# Editing a minibinder against a Vibrio BIG2 domain

Our starting design was a 69-residue minibinder, with two helices and a connecting loop lying across the strands and loops of its target, a BIG2 domain-containing protein from Vibrio mediterranei. Nothing here was measured: the structures were computed, and every binding outcome was inferred from them.

Target sequence: MTHAVLTTIQMTPALGSVAQNQAEALTAIATYSDTSSSNVTHSVAWISRDNNIVTVTSEGVLTAVREGTTAITAIKDGIISNEADVHVC

Starting design: MSSKEKEELKEELALLRSNKRRLEKLRKMYYEQLKTNPKLAKQIKKNIKILEEAEKKVDARIAAVEAEL

Predicted structure:
Amino acid sequence: MTHAVLTTIQMTPALGSVAQNQAEALTAIATYSDTSSSNVTHSVAWISRDNNIVTVTSEGVLTAVREGTTAITAIKDGIISNEADVHVC
Amino acid sequence: MSSKEKEELKEELALLRSNKRRLEKLRKMYYEQLKTNPKLAKQIKKNIKILEEAEKKVDARIAAVEAEL
């Protein structure tokens, strides 16, 4: 019998564009080796690839700062999520 | 160890190695941002620490899996 291990994290929504000075709430859903899932939005580390374009809080709230394109990811237990591409206009 | 268990470990190892590369890339990117964005230095340093801790966990799991194989 194996213990359930985190296998994937999926971030939603996969939004394309966000207007400057707007905020967007992101959600992270973990899937485990026993096929169970849970909402881990408040327990992942939220990572912006360029904090000059967007920032993201520990609760998953993205704020669009400057025009540009970058990506957001979430990390938990060494597992990194898909990238959510964000275009700030 | 069964053939199924060995296959599962090999799949986990591949994912761990891919994640390690992505974590390293993000950490190096943040070190560069730290040089050029002092307004966000506190947040960037916090994220670097999170990435370093994640890399330690991944490295430890990789070693454990390699030892089982």

The first helix rested on the target's Ile75, Ile79 and Ile80, and farther along on Ile47 and Arg49. The loop reached target Asn51 and Asn52, and the second helix ran back past target Ala45, Asp77 and Gly78. Each mutant was made from, and compared with, the best design so far, which we'll call the baseline.

## Around the target's Gly78 loop

We began with alanine in place of Asn19 on the first helix and isoleucine in place of Ala54 on the second. Predicted affinity fell. Asn19 had leaned on the target's Ile79 and Ile80, while Ala54 grazed Ile75 and Gly78. The mutant could not be placed reliably, leaving the cause open.

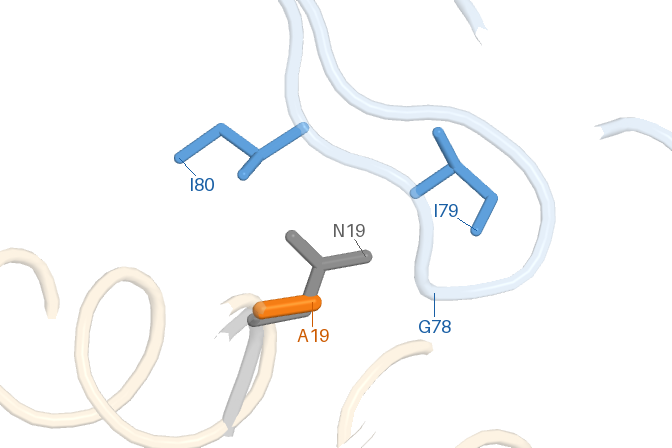
Alanine in place of Asn19, laid onto the earlier pose by target Gly78, Ile79 and Ile80, with the old side chain gray, the new orange and the target blue. Each close-up shows one of several predicted models, with close polar atoms joined by dashes; some don't hold up in repeat predictions, and the text doesn't count them.

Threonine in place of Val65, late in the second helix, was predicted to boost binding greatly, and became the baseline. Neither side chain held a steady target contact. Elsewhere, binder Ile50 gained packing on target Ile47, and binder Arg61 on target Val5, while binder Val58 eased off target Gly78. These shifts don't readily explain so large a gain.

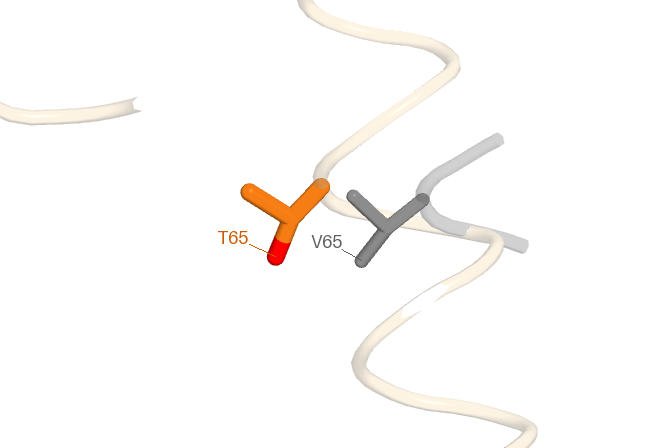
Threonine in place of Val65, with no target residue near enough to draw.

Next came glutamine in place of Glu12 on the first helix, with histidine in place of Ala54 and asparagine in place of Val58. Predicted affinity held level, and the baseline stayed. Gln12 only brushed the target. His54 packed on target Ile75 and Lys76, and both it and Asn58 hydrogen-bonded to that loop's backbone. Losses elsewhere, including binder Lys57's salt bridge to target Asp77, may have offset this.

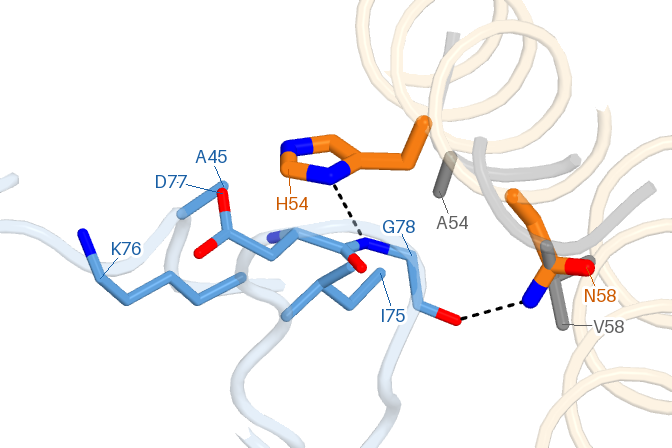
Histidine in place of Ala54 and asparagine in place of Val58, by target Ile75, Lys76, Asp77 and Gly78.

Another mutant combined phenylalanine in place of Tyr30 on the first helix, methionine in place of Leu40 in the loop, and histidine in place of Ala54. It was far superior by the score, and all three edits were carried forward. Phe30 kept the packing on target Ile47 and Arg49, giving up tyrosine's hydrogen bond to the Ser48 backbone. Met40 held target Asn51 but not Asn52. His54 reached target Ile75, Lys76 and Gly78, bonding to the glycine's backbone. A polar ring plausibly suits this mix of hydrocarbon and exposed backbone, but no edit can take sole credit.

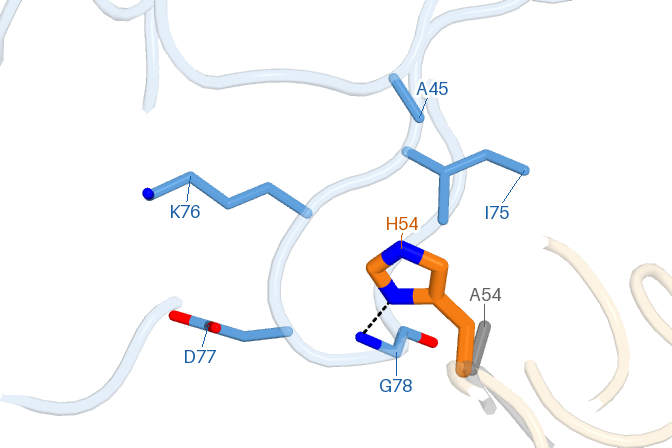
Histidine in place of Ala54, by target Ile75, Lys76, Asp77 and Gly78.

## The first helix and the target's isoleucines

Alanine in place of Asn19, now alone, was expected to reduce affinity sharply. Asparagine had packed on target Ile79 and hydrogen-bonded to the Ile80 backbone; alanine's methyl merely skimmed them. Binder Lys57 and Arg61 lost contacts too. In this setting, the polar side chain probably helped seat the helix.

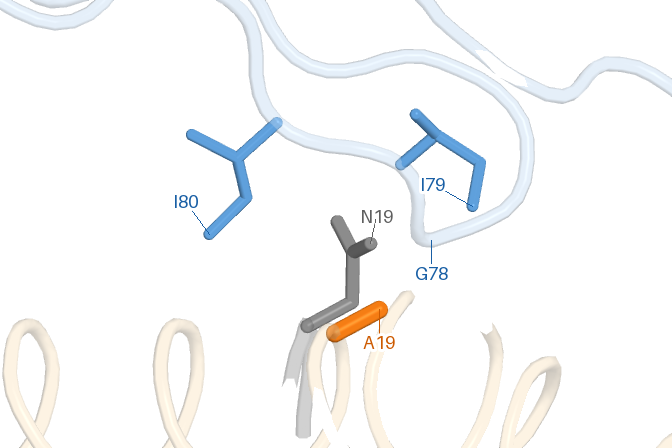
Alanine in place of Asn19, by target Gly78, Ile79 and Ile80.

We then saw alanine in place of Arg22 and threonine in place of Leu26 on the first helix, with leucine in place of Met40. This was predicted to be damaging. Arg22 had lain on target Ile80 and bonded to the backbone of Ile80 and Ser81, which alanine could not do. Thr26 traded packing on target Arg49 for a hydrogen bond, and Leu40 regained target Asn52. Losing the arginine was a plausible cause, though this mutant did not isolate it.

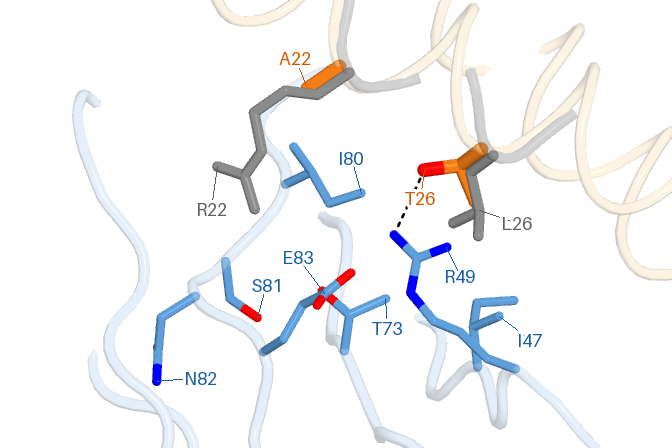
Alanine in place of Arg22 and threonine in place of Leu26, by target Arg49, Ile80 and Ser81.

Arginine in place of Glu32, late in the first helix, left predicted affinity unchanged, so the baseline stood. Neither residue engaged the target, which likely made the charge reversal harmless.

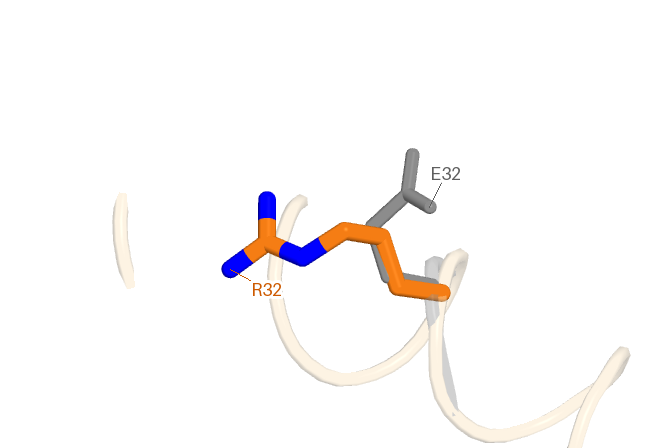
Arginine in place of Glu32, with no target residue close enough to show.

## Along both helices

Glutamate in place of Tyr31 on the first helix came with two reversions, alanine in place of His54 and valine in place of Thr65. The set was predicted to be tolerated, without displacing the baseline. Positions 31 and 65 made no steady target contact. Ala54 lost histidine's packing and backbone bond, while binder Leu51 picked up target Ile47 and Ile75, perhaps compensating. So neither His54 nor Thr65 looked indispensable, despite arriving with large predicted gains.

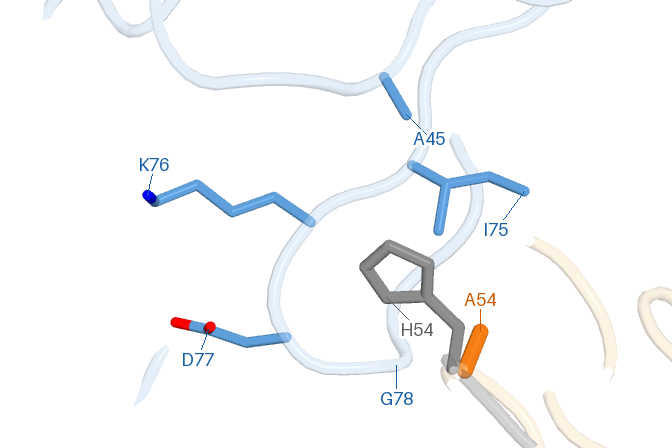
Alanine in place of His54, by target Ile75, Lys76, Asp77 and Gly78.

With arginine in place of Asn19, methionine in place of Phe30 and glutamate in place of Arg61, predicted affinity fell steeply. Arg19 kept target Ile79 but lost the Ile80 backbone bond, as did binder Arg22. Met30 preserved the ring's contacts. On the second helix, Glu61 let go of target Val5 and Leu6, and its charge may have been unwelcome near target Asp77. The blame couldn't be divided.

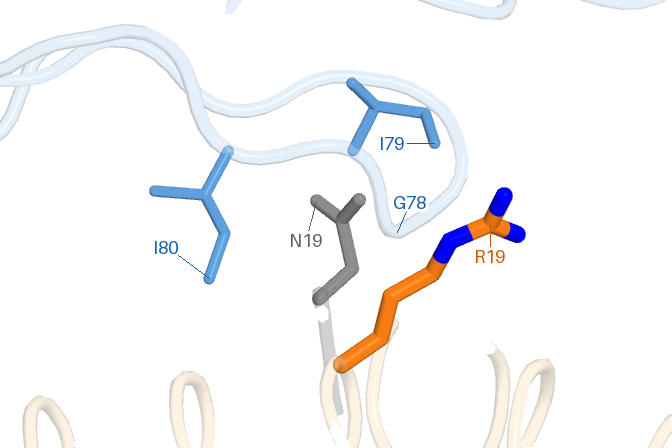
Arginine in place of Asn19, by target Gly78, Ile79 and Ile80.

Leucine in place of Arg22, on its own, was predicted to diminish binding. Leucine still packed on target Ile80, but could not bond to the backbone of Ile80 and Ser81. Together with the alanine mutant, this suggested that arginine's polar tip mattered beyond its greasy stem.

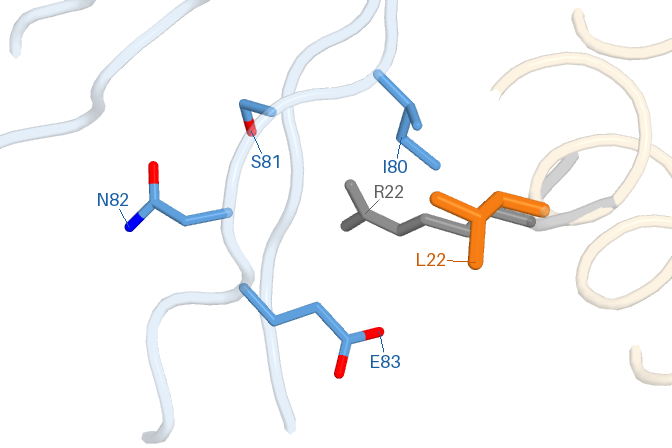
Leucine in place of Arg22, by target Ile80 and Ser81.

Arginine in place of Glu11, early in the first helix, was level by the score and was not kept. Both side chains lacked steady target contact, which probably explains the indifference.

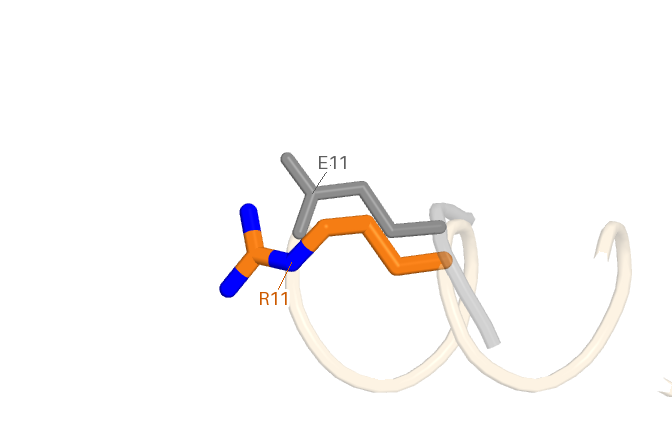
Arginine in place of Glu11, with no target residue within drawing range.

The next mutant had methionine in place of Leu23 and glutamine in place of Phe30, plus glutamate in place of Asn37 in the loop. It was inferior by the score. Met23 kept leucine's packing on target Ile75, Gly78 and Ile80 and added Ile79, and Glu37 settled against target Asn52. Gln30 exchanged packing on target Ile47 and Arg49 for hydrogen bonds to Ser48 and Asn51. That exchange may have cost something, though binder Asn19 also lost its backbone bond.

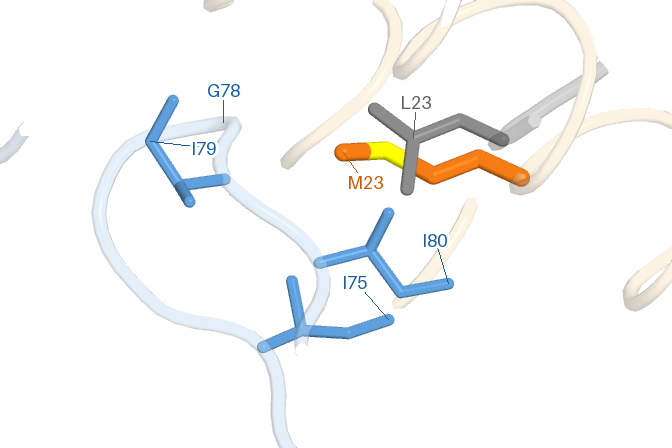
Methionine in place of Leu23, by target Ile75, Gly78, Ile79 and Ile80.

## The target's N-terminal stretch and neighboring loops

Leucine in place of Glu12, together with serine in place of Asn19, was expected to enhance affinity, and this became the baseline. Leu12 only grazed target Val5 and Thr7. Ser19 kept the packing on target Ile79 and bonded to the backbone of both Gly78 and Ile80; a short hydroxyl seemed well suited to this loop, though the edits weren't separated. Binder Arg61 left target Val5 and bonded to the Asp77 backbone, while binder Lys57 lost its salt bridge.

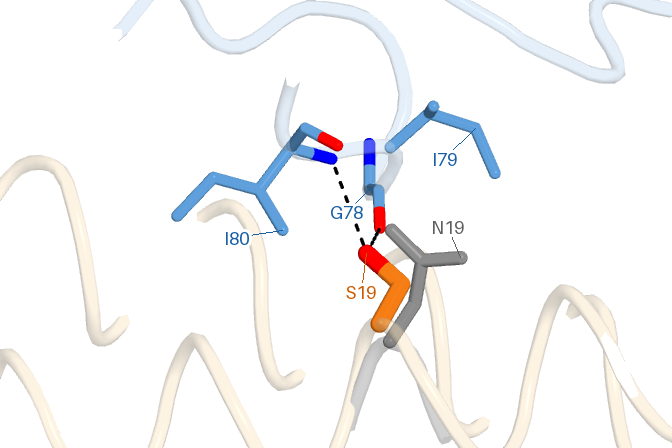
Serine in place of Asn19, by target Gly78, Ile79 and Ile80.

Then came isoleucine in place of Leu15 on the first helix, alanine in place of Ser19 and isoleucine in place of Lys57. Predicted affinity stayed about the same, and so did the baseline. Ile15 packed on target Thr7 instead of Thr8, and Ile57 still rested on target Asp77. Ala19 lost its backbone bonds but packed on target Ile79, while binder Leu12 gained target Met1 and Val5. The cost of alanine at 19 apparently depended on its surroundings.

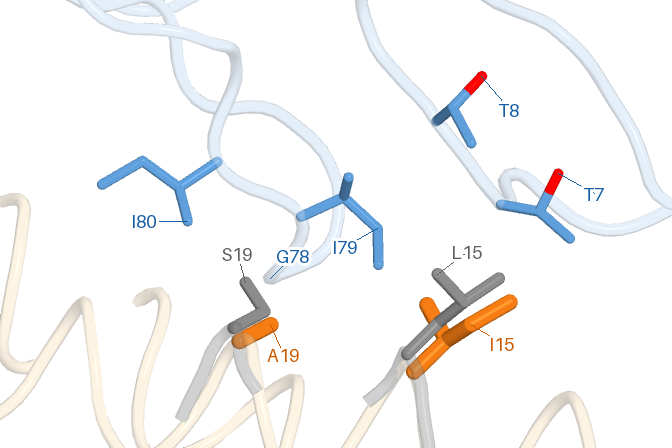
Alanine in place of Ser19 and isoleucine in place of Leu15, by target Thr7, Thr8 and Gly78 to Ile80.

Methionine in place of Leu16 on the first helix, alanine in place of Lys57 and lysine in place of Val58 were together predicted to be severely damaging. Leu16 had brushed target Ile79, while Lys57 and Val58 packed on target Asp77 and Gly78. No trustworthy pose emerged, so crowding by Lys58 or lost packing at 57 remained guesses.

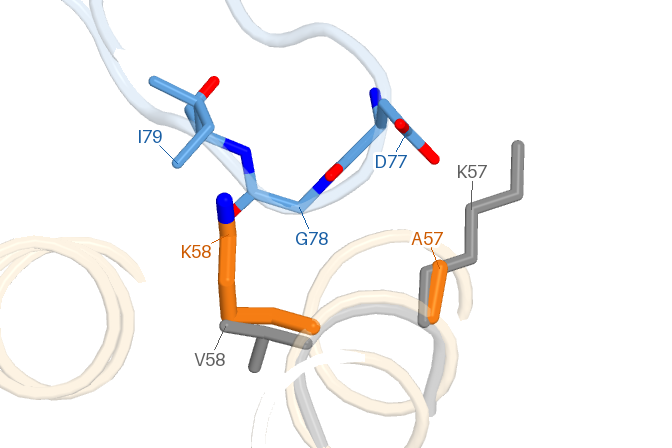
Lysine in place of Val58 and alanine in place of Lys57, laid onto the earlier pose by target Asp77, Gly78 and Ile79.

Glutamate in place of Gln43, early in the second helix, made no real difference by the score and was set aside. Either residue just skirted target Asn51, probably too lightly for charge to matter.

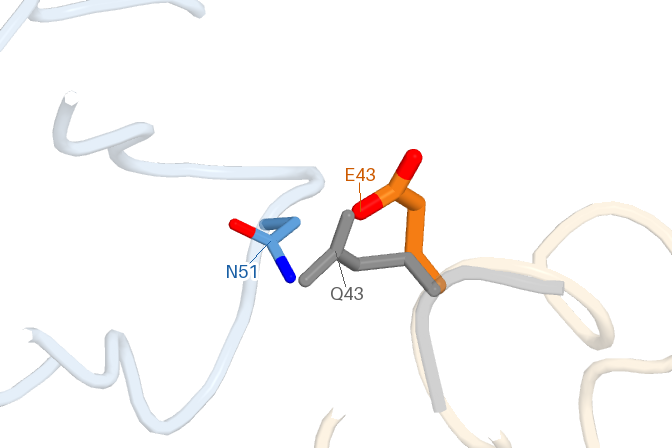
Glutamate in place of Gln43, by target Asn51.

Isoleucine in place of Leu15, paired with glutamate in place of Gln43, was predicted to be tolerated, and the baseline remained. Ile15 again moved from target Thr8 to Thr7, binder Leu12 gained target Val5, and Glu43 stayed marginal. Either branched side chain seemed to serve at 15.

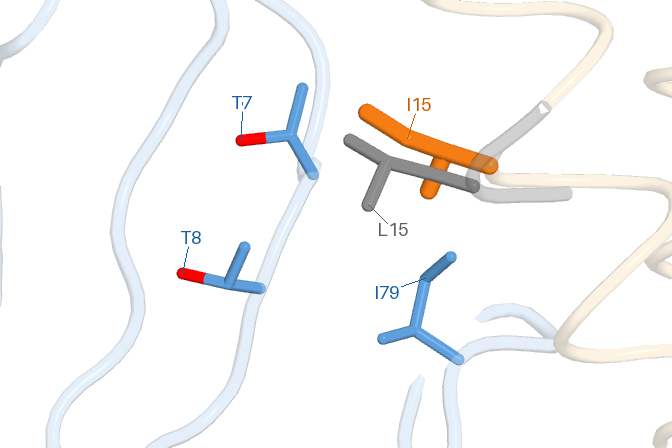
Isoleucine in place of Leu15, by target Thr7, Thr8 and Ile79.

## The whole interface

The best design carried Leu12, Ser19, Phe30, Met40, His54 and Thr65. It was far superior to the start by the score, with a confidently predicted interface.

Final design: MSSKEKEELKELLALLRSSKRRLEKLRKMFYEQLKTNPKMAKQIKKNIKILEEHEKKVDARIAATEAEL

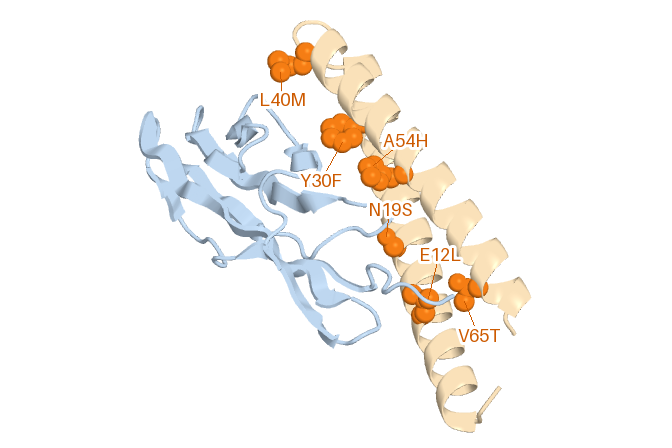
The final complex, with the target pale blue, the binder pale orange and side chains that differ from the start as orange spheres.

What does this target want? The predictions favored hydrocarbon against its isoleucines, with hydrogen bonds to the backbone beside them. The clearest cases were arginine at binder position 22, reaching target Ile80 and Ser81, and a small polar residue at 19, serine or asparagine. The favored designs also had leucine at 23 on target Ile75 and Ile80, and an aromatic ring at 30 on target Ile47 and Arg49. His54, Val58 and Arg61 lined the target's Asp77 and Gly78, though 54 and 58 accepted alternatives, and 57 did not need its charge.

The predictions argued against removing Arg22 and, depending on context, against alanine at 19. Arginine at 19, glutamine at 30, lysine at 58 and glutamate at 61 deserve caution, though each appeared only alongside other edits. Changing charge at 11, 32 or 43 brought no predicted benefit.